Target, the ryanodine receptor Ryr domain-containing protein from Desulfonema ishimotonii: MKKITVEQAARSFHQHLKAFRESLGDYTLPDWEETTKHNREMGVRFVRYTLANQSITPESHHEKWVANMAKRGWRHGNERNPDKKTHPCMVPWEDLPYHEQAKTVLMIATVNILRPMICDDEEDDEGATAEGGAEEPQSPRPNGNYNSLGRMNVKHMYVTNFM

Starting binder, a nanobody (VHH): QVQLVESGGGLVQAGGSLRLSCAASGSDLSEYVSGWYRQAPGKQRELVAAILYKGRTHYADSVKGRFTISRDNAKNTVYLQMNSLKPGDTAVYYCNLNPGDYFFAGDYWGQGTQVTVSS

This is the structural model for those sequences.
Amino acid sequence: MKKITVEQAARSFHQHLKAFRESLGDYTLPDWEETTKHNREMGVRFVRYTLANQSITPESHHEKWVANMAKRGWRHGNERNPDKKTHPCMVPWEDLPYHEQAKTVLMIATVNILRPMICDDEEDDEGATAEGGAEEPQSPRPNGNYNSLGRMNVKHMYVTNFM
Amino acid sequence: QVQLVESGGGLVQAGGSLRLSCAASGSDLSEYVSGWYRQAPGKQRELVAAILYKGRTHYADSVKGRFTISRDNAKNTVYLQMNSLKPGDTAVYYCNLNPGDYFFAGDYWGQGTQVTVSS
Repeated sequence: MKKITVEQAARSFHQHLKAFRESLGDYTLPDWEETTKHNREMGVRFVRYTLANQSITPESHHEKWVANMAKRGWRHGNERNPDKKTHPCMVPWEDLPYHEQAKTVLMIATVNILRPMICDDEEDDEGATAEGGAEEPQSPRPNGNYNSLGRMNVKHMYVTNFM
Repeated sequence: QVQLVESGGGLVQAGGSLRLSCAASGSDLSEYVSGWYRQAPGKQRELVAAILYKGRTHYADSVKGRFTISRDNAKNTVYLQMNSLKPGDTAVYYCNLNPGDYFFAGDYWGQGTQVTVSS
């Protein structure tokens, strides 16, 4: 079986998600090769998180995301507004519009399909935890990049969700 | 804080032209996908045009060939040149900055500028 890297798996879900979003008229996701280094790092972190959490479902991922956003002071609003800390997707999974549910379903499904092919370099025996990458990496940012402080931008929220 | 201020709207006769401007502060436009959206009364907001990080553009079919989106990074401003305007282009036009990531479509919005095209 051909082996792929964590980055190649991240590229795969990124390009699938991009195609799905464009089918809905959303052209805001660039090609993997053209997106920012930050976005590529987020993609890699998402793959590692999903690999480490075999029981993860789209619903459980969404509910964790909502909980983390709420801890940072975000709440539901009809439009995303970082100044007011509102986000339209901060609803229970069953109330999330189908096309938003489908994005998370697609991302997790792509990683799970590729799982047997992914070669994860974190299997150093002295590291002891071939499967243990559930912990977020140590980061210079404070714990969780709390939006309850009213000053964090939205990119920190992505990083926290995937760490 | 990111703030977006649209300008350049107004009343214009059919066949005429307008140039919309969106001046951004609190951020560097080169870090975002910039877009123009419009909303006519009783209708849903729709994408008109977008410009990505490296300058690739996308247009709604209804405006392709008539509208041109552009960006001036030195002025931190995104523009929409609207030519051959039709009464169906009448709407409030909104500037949008989106980081182009997995979960945050439509991250920053201006308050909008009215465009009215008389027949």

The site spanned helices and neighbouring loops of the target. With each chain numbered sequentially rather than by an antibody scheme, Tyr102 of the binder's CDR3 sat in a pocket formed by target Phe13, His14, Leu17, Leu29, Met42 and Gly43. CDR2 and nearby binder residues lay along the target stretch from Tyr27 to Thr36, which includes the acidic Asp31 and Glu34, while CDR3 also reached target Arg80 on a separate loop. All the structures and binding effects described here were computed, and none was measured.

The first mutant, Tyr53Phe/Phe104Gly, improved predicted binding and became the running best. In CDR2, Phe53 rested against target Pro30 and Thr36 just as the tyrosine had, so the hydroxyl appeared dispensable. In CDR3, Phe104 had leaned on target Arg80, whereas the glycine only grazed target Arg21, Asp26 and Thr28, and the pose shifted. Losing a bulky ring may have let the loop settle differently, though the gain could not be assigned to either mutation alone.

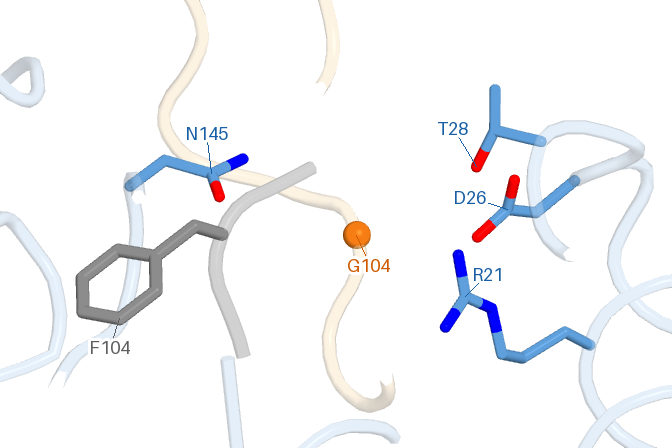
Phe104Gly near target Arg21, Asp26 and Thr28, with the old binder laid onto the new pose, the old side chain gray, the new residue orange and target residues blue. Throughout, dashed lines are the polar contacts of just the one model drawn; the description keeps to bonds found in a majority of the models.

Val33Ile/Asp107Gln sharply reduced predicted binding. Val33 in CDR1 had packed against target Thr28, and Asp107 in CDR3 had been at the edge of contact with target Arg80. The mutant could not be placed reliably, so there were no new contacts to inspect. An extra methyl group might have crowded the target loop, or the neutral amide might have given up a useful attraction to the arginine.

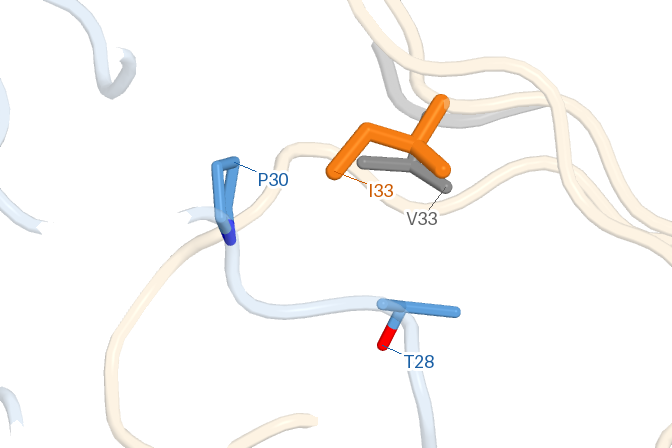
Val33Ile with target Thr28 and Pro30.

With Pro99Ser/Tyr108His, both in CDR3, predicted binding was also greatly reduced. Tyr108 had hydrogen-bonded to target Arg80 and lain against target Pro82, while Pro99 had made no consistent contact. No dependable pose emerged. Histidine has a shorter reach than tyrosine, and serine frees a backbone that proline restrains, so a lost contact and a looser loop were both plausible causes.

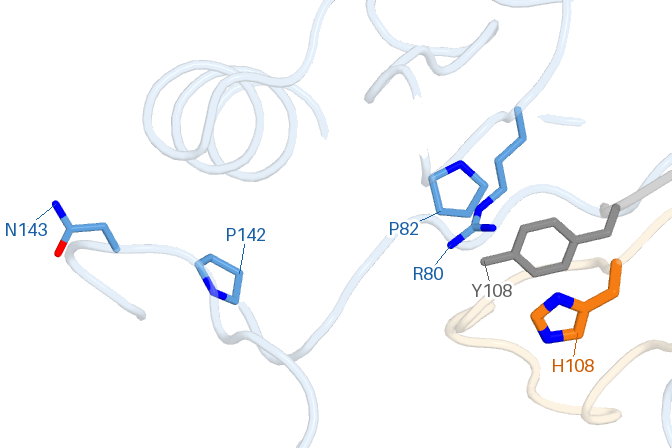
Tyr108His with target Arg80, Pro82, Pro142 and Asn143.

Tyr32Lys/Asp101Met reduced predicted binding. Position 32 in CDR1 had no steady partner on the target with either side chain. In CDR3, Met101 kept the aspartate's hydrogen bond to target Arg21, which ran through the backbone. The pose moved, bringing binder Arg56 against target Glu34 and binder Phe103 against target His61. These contacts did not explain the decline, although both mutations made the binder more positive near a site bearing arginines.

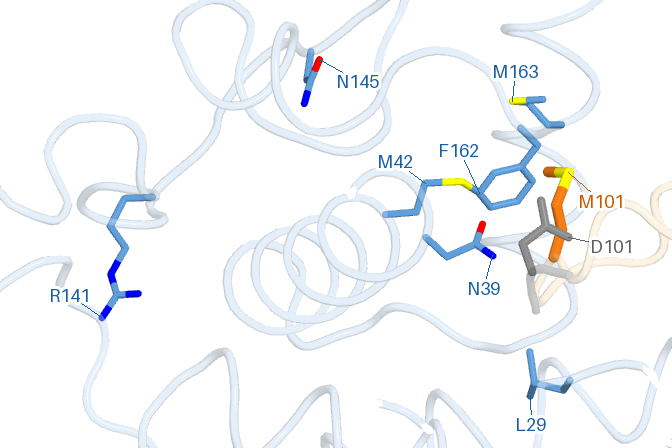
Asp101Met with target Leu29, Asn39, Met42 and Arg141.

A different pair at the same positions, Tyr32Ser/Asp101Glu, reduced predicted binding severely. The complex was too uncertain to tell whether the backbone bond to target Arg21 survived. Glutamate preserved the negative charge, so charge alone could not account for both mutants. The short aspartate may have suited the loop, or Tyr32 may have supported the binder's own structure.

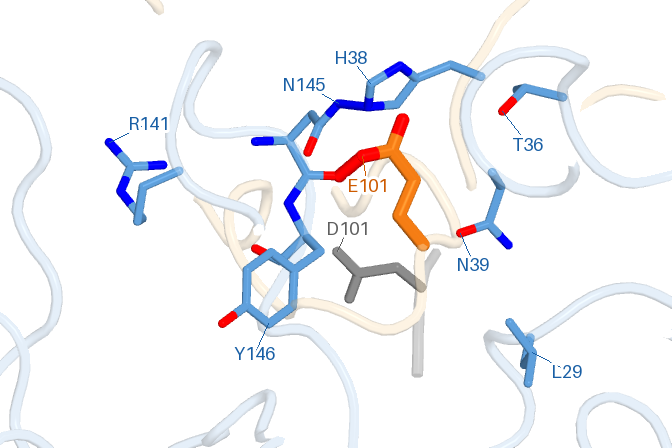
Asp101Glu with target Thr36, His38, Asn39 and Arg141.

Leu29Ile/Arg56Lys improved predicted binding, and both mutations were carried forward. Binder residue 29, in CDR1, made no regular target contact before or after. In CDR2, Arg56 had formed a salt bridge with target Glu34; in the shifted pose, Lys56 paired with target Asp31 instead. Lysine's compact charged group may have fitted this acidic patch better, but an indirect contribution from the isoleucine could not be excluded.

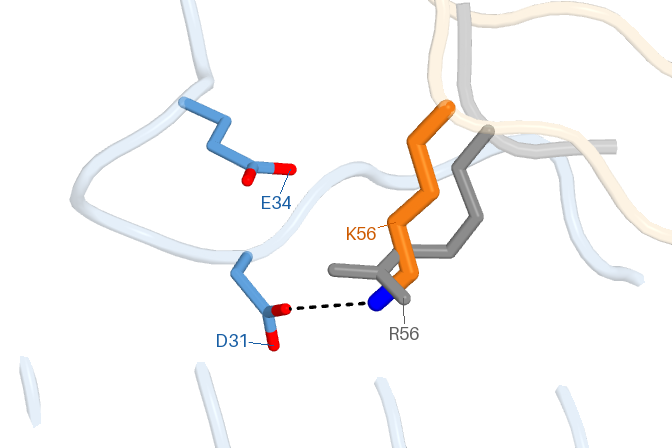
Arg56Lys with target Asp31 and Glu34.

The triple mutant Leu52Val/Tyr102Ser/Gly104Leu left predicted binding essentially unchanged and was not kept. Tyr102 had filled its pocket and hydrogen-bonded to target His14. Serine retained only the packing with target Leu29, while adding a backbone hydrogen bond to target Asn39. In CDR2, Val52 gave up the leucine's contact with target Pro30 and merely brushed target Tyr27, and in CDR3, Leu104 found target His38. The binder adopted a different pose, so a new arrangement may have offset the loss of the aromatic ring.

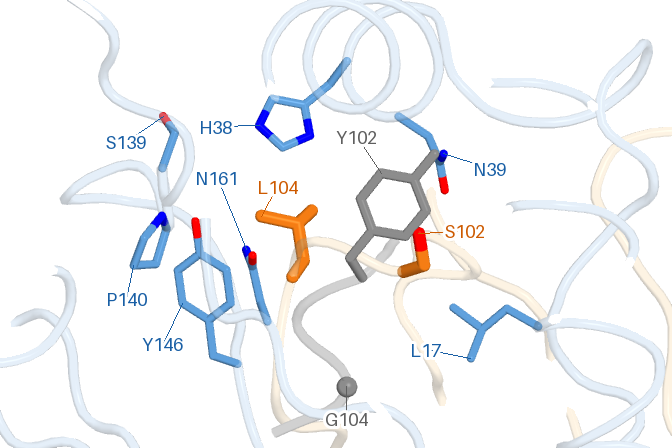
Tyr102Ser and Gly104Leu with target Leu17, His38 and Asn39.

For Leu52Val/Lys54Arg, confined to CDR2, predicted binding was reduced. This time the valine stayed on target Pro30. Lys54 had lain against target Glu34, whereas Arg54 ended up near target Arg40, where the like charges probably repelled. Binder Gly100 also lost its backbone hydrogen bond to target Asn39. A new hydrogen bond from binder Asn98 to target Thr28 and new packing of binder Tyr102 against target Asn39 apparently did not compensate.

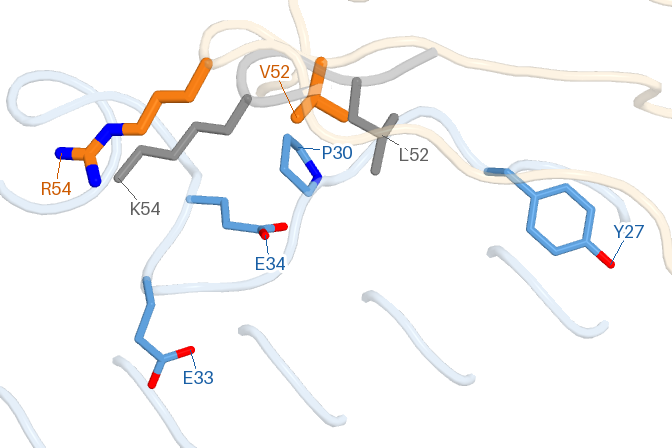
Leu52Val and Lys54Arg with target Tyr27, Pro30, Glu33 and Glu34.

Lys54Met/His58Asp/Asp101Ser brought a large reduction in predicted binding. In the running best, Lys54 had touched target Glu34, His58 had rested on target Tyr27, and Asp101 had made its backbone bond to target Arg21; the mutant had no trustworthy pose. Removing a positive charge from CDR2 and adding a negative one would be expected to sit badly with the acidic target stretch. The loss of the histidine ring or the change in CDR3 could have mattered too.

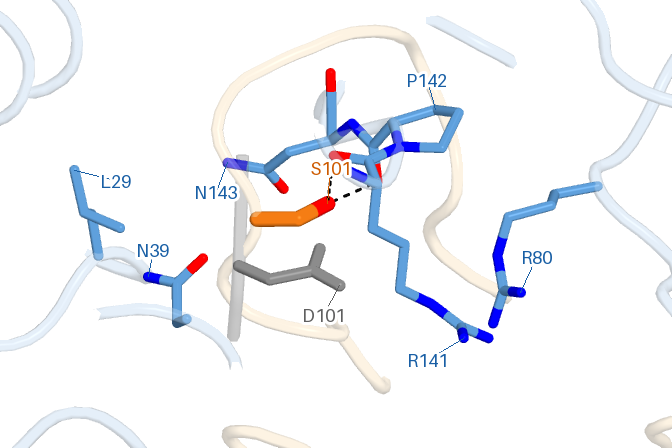
Asp101Ser with target Leu29, Asn39, Arg80 and Arg141.

Gly104Leu/Gly106Phe, which enlarged two CDR3 residues, reduced predicted binding. The glycines had made little or no contact. After a shift in pose, Leu104 met target Trp65 and Asn161, and Phe106 met target Trp74, Arg80 and Pro82. Binder Phe103 also gained target Met42 and Phe46, and binder Ala105 formed a backbone hydrogen bond to target Arg80. The added contacts gave no reason for the decline; perhaps the loop needed the room or backbone freedom that glycine allows.

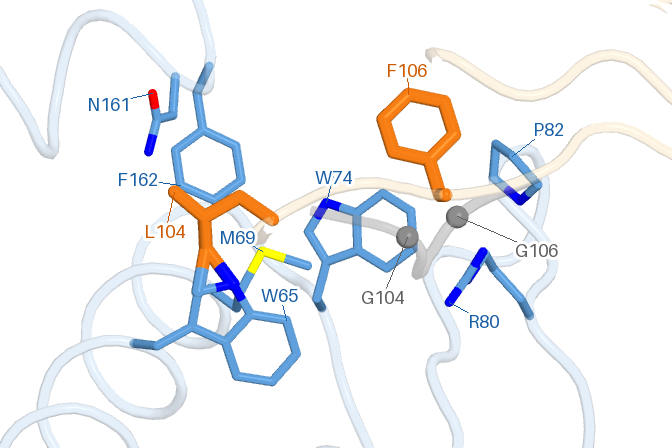
Gly104Leu and Gly106Phe with target Trp65, Trp74, Arg80, Pro82 and Asn161, the old binder laid onto the new pose.

With Lys56Arg/Tyr102Arg, predicted binding was again reduced. The restored Arg56 bridged to target Glu34 as well as Asp31, but approached the positive target Lys18. Arg102 kept a hydrogen bond to target His14 and packing with target Phe13, Leu17 and Leu29, while leaving target Gly43 and Gln138. It also hydrogen-bonded to target Asn39, which lost its bond to binder Gly100 as the pose moved. Placing a charge in a largely nonpolar pocket was a likely cost, though it could not be separated from the reversion in CDR2.

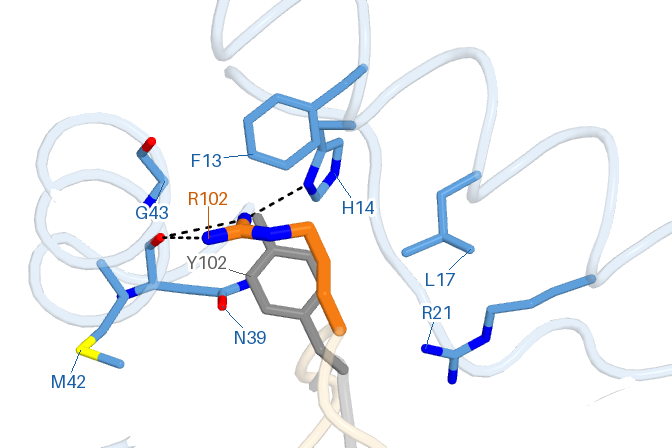
Tyr102Arg with target Phe13, His14, Leu17 and Asn39.

Asp28Thr/Ser34Val/Ala105Pro improved predicted binding and became the running best. Binder positions 28 and 34, in CDR1, had no persistent target contact in either form. Ala105 in CDR3 had skimmed target Arg80, His87 and Pro88, and the proline made no lasting contact. The gains appeared in the framework: binder Gln1 packed against target Asp83, binder Val2 made a backbone hydrogen bond to the same residue, and binder Arg45 formed a salt bridge with target Glu79. The effect was therefore probably indirect, perhaps through proline stiffening CDR3 or valine firming up the fold.

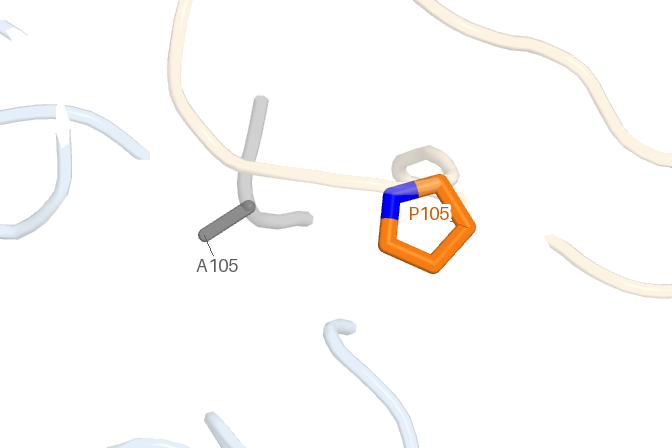
Ala105Pro with the old binder laid onto the new pose and no target residue near enough to draw.

On that background, Asp107Gln/Tyr108Val strongly reduced predicted binding. Asp107 had by now formed a salt bridge with target Arg80, which the neutral glutamine scarcely reached. Tyr108 had covered target Asn81 and Pro82, and the smaller valine held no steady contact. The pose shifted, and hydrogen bonds from binder Val2 to target Asp83 and from binder Trp109 to target Glu79 disappeared. This end of CDR3 seemed to secure the adjoining framework against the target loop.

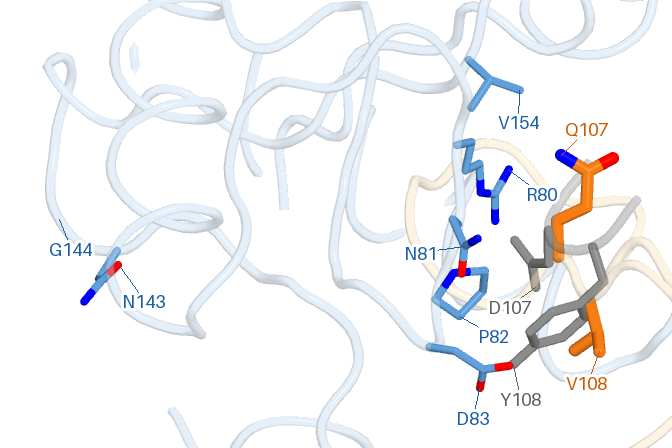
Asp107Gln and Tyr108Val with target Arg80, Asn81, Pro82 and Asp83.

Asn98Glu/Phe103His, both within CDR3, reduced predicted binding. Glu98 still touched target Thr28 but lacked the asparagine's hydrogen bond. Phe103 had nestled against target Met42 and the tail from Thr160 to Met163, with a backbone hydrogen bond to target Arg80. In a displaced pose, His103 contacted only target Met157 and Phe162. The smaller, more polar ring was probably a poorer match for this partly hydrophobic surface, although the lost bond at binder position 98 may have contributed.

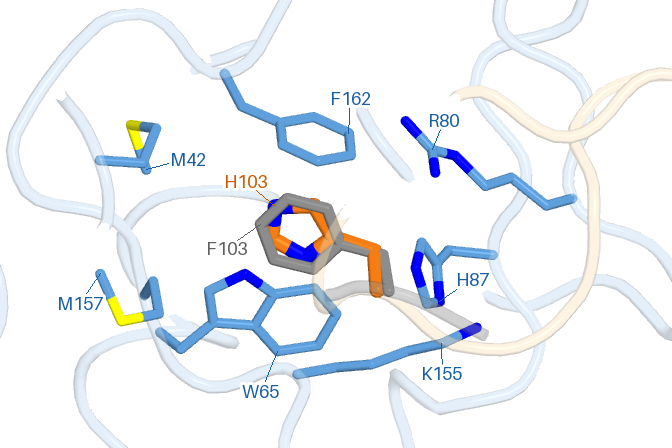
Phe103His with target Met42, Arg80, Met157 and Phe162.

In the Asp101Arg/Asp107Val mutant, predicted binding was greatly reduced. Both aspartates had formed salt bridges with target Arg80. Arg101 kept only the backbone bond to target Arg21, and Val107 made just glancing contact with target Arg80. Binder Val2 and Trp109 again lost their hydrogen bonds, although binder Tyr102 gained packing against target Met107. Stripping the target arginine of its acidic partners, while adding a positive charge, was the simplest explanation.

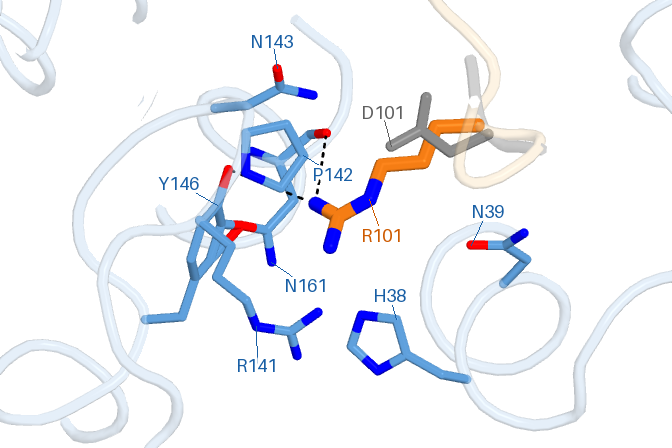
Asp101Arg with target His38, Asn39, Arg141 and Asn143.

The best design overall carried Asp28Thr/Leu29Ile/Ser34Val/Tyr53Phe/Arg56Lys/Phe104Gly/Ala105Pro. Its predicted binding was much improved over the start, and its interface was modelled with moderate confidence.

Its sequence: QVQLVESGGGLVQAGGSLRLSCAASGSTISEYVVGWYRQAPGKQRELVAAILFKGKTHYADSVKGRFTISRDNAKNTVYLQMNSLKPGDTAVYYCNLNPGDYFGPGDYWGQGTQVTVSS

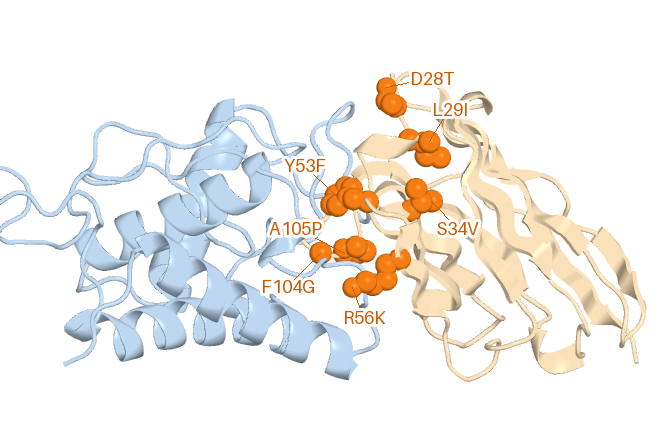
The whole final complex, with the target pale blue, the binder pale orange and the side chains that differ from the start as orange spheres.

Since mutations always came in groups, preferences at single positions remained inferences. The predictions favored a CDR3 with aromatic side chains: Tyr102 in the pocket around target His14, Phe103 against target Met42 and the C-terminal tail, and Tyr108 over target Asn81 and Pro82. They also favored aspartates at binder positions 101 and 107 to meet target Arg80, with binder Asn98 and Gly100 hydrogen-bonding to target Thr28 and Asn39, respectively. In CDR2, the preferred arrangement had nonpolar Leu52 and Phe53 on target Pro30, His58 on target Tyr27, and lysines at 54 and 56, the latter paired with target Asp31. Compact residues, Gly-Pro-Gly, suited binder positions 104 to 106.

The predictions argued against replacing either CDR3 aspartate, making CDR2 more acidic, or exchanging the CDR3 aromatics for charged or smaller residues; serine at 102 was tolerated only alongside other mutations and in a different pose. They also disfavored filling binder positions 104 and 106 together with bulky side chains, even though these touched more of the target.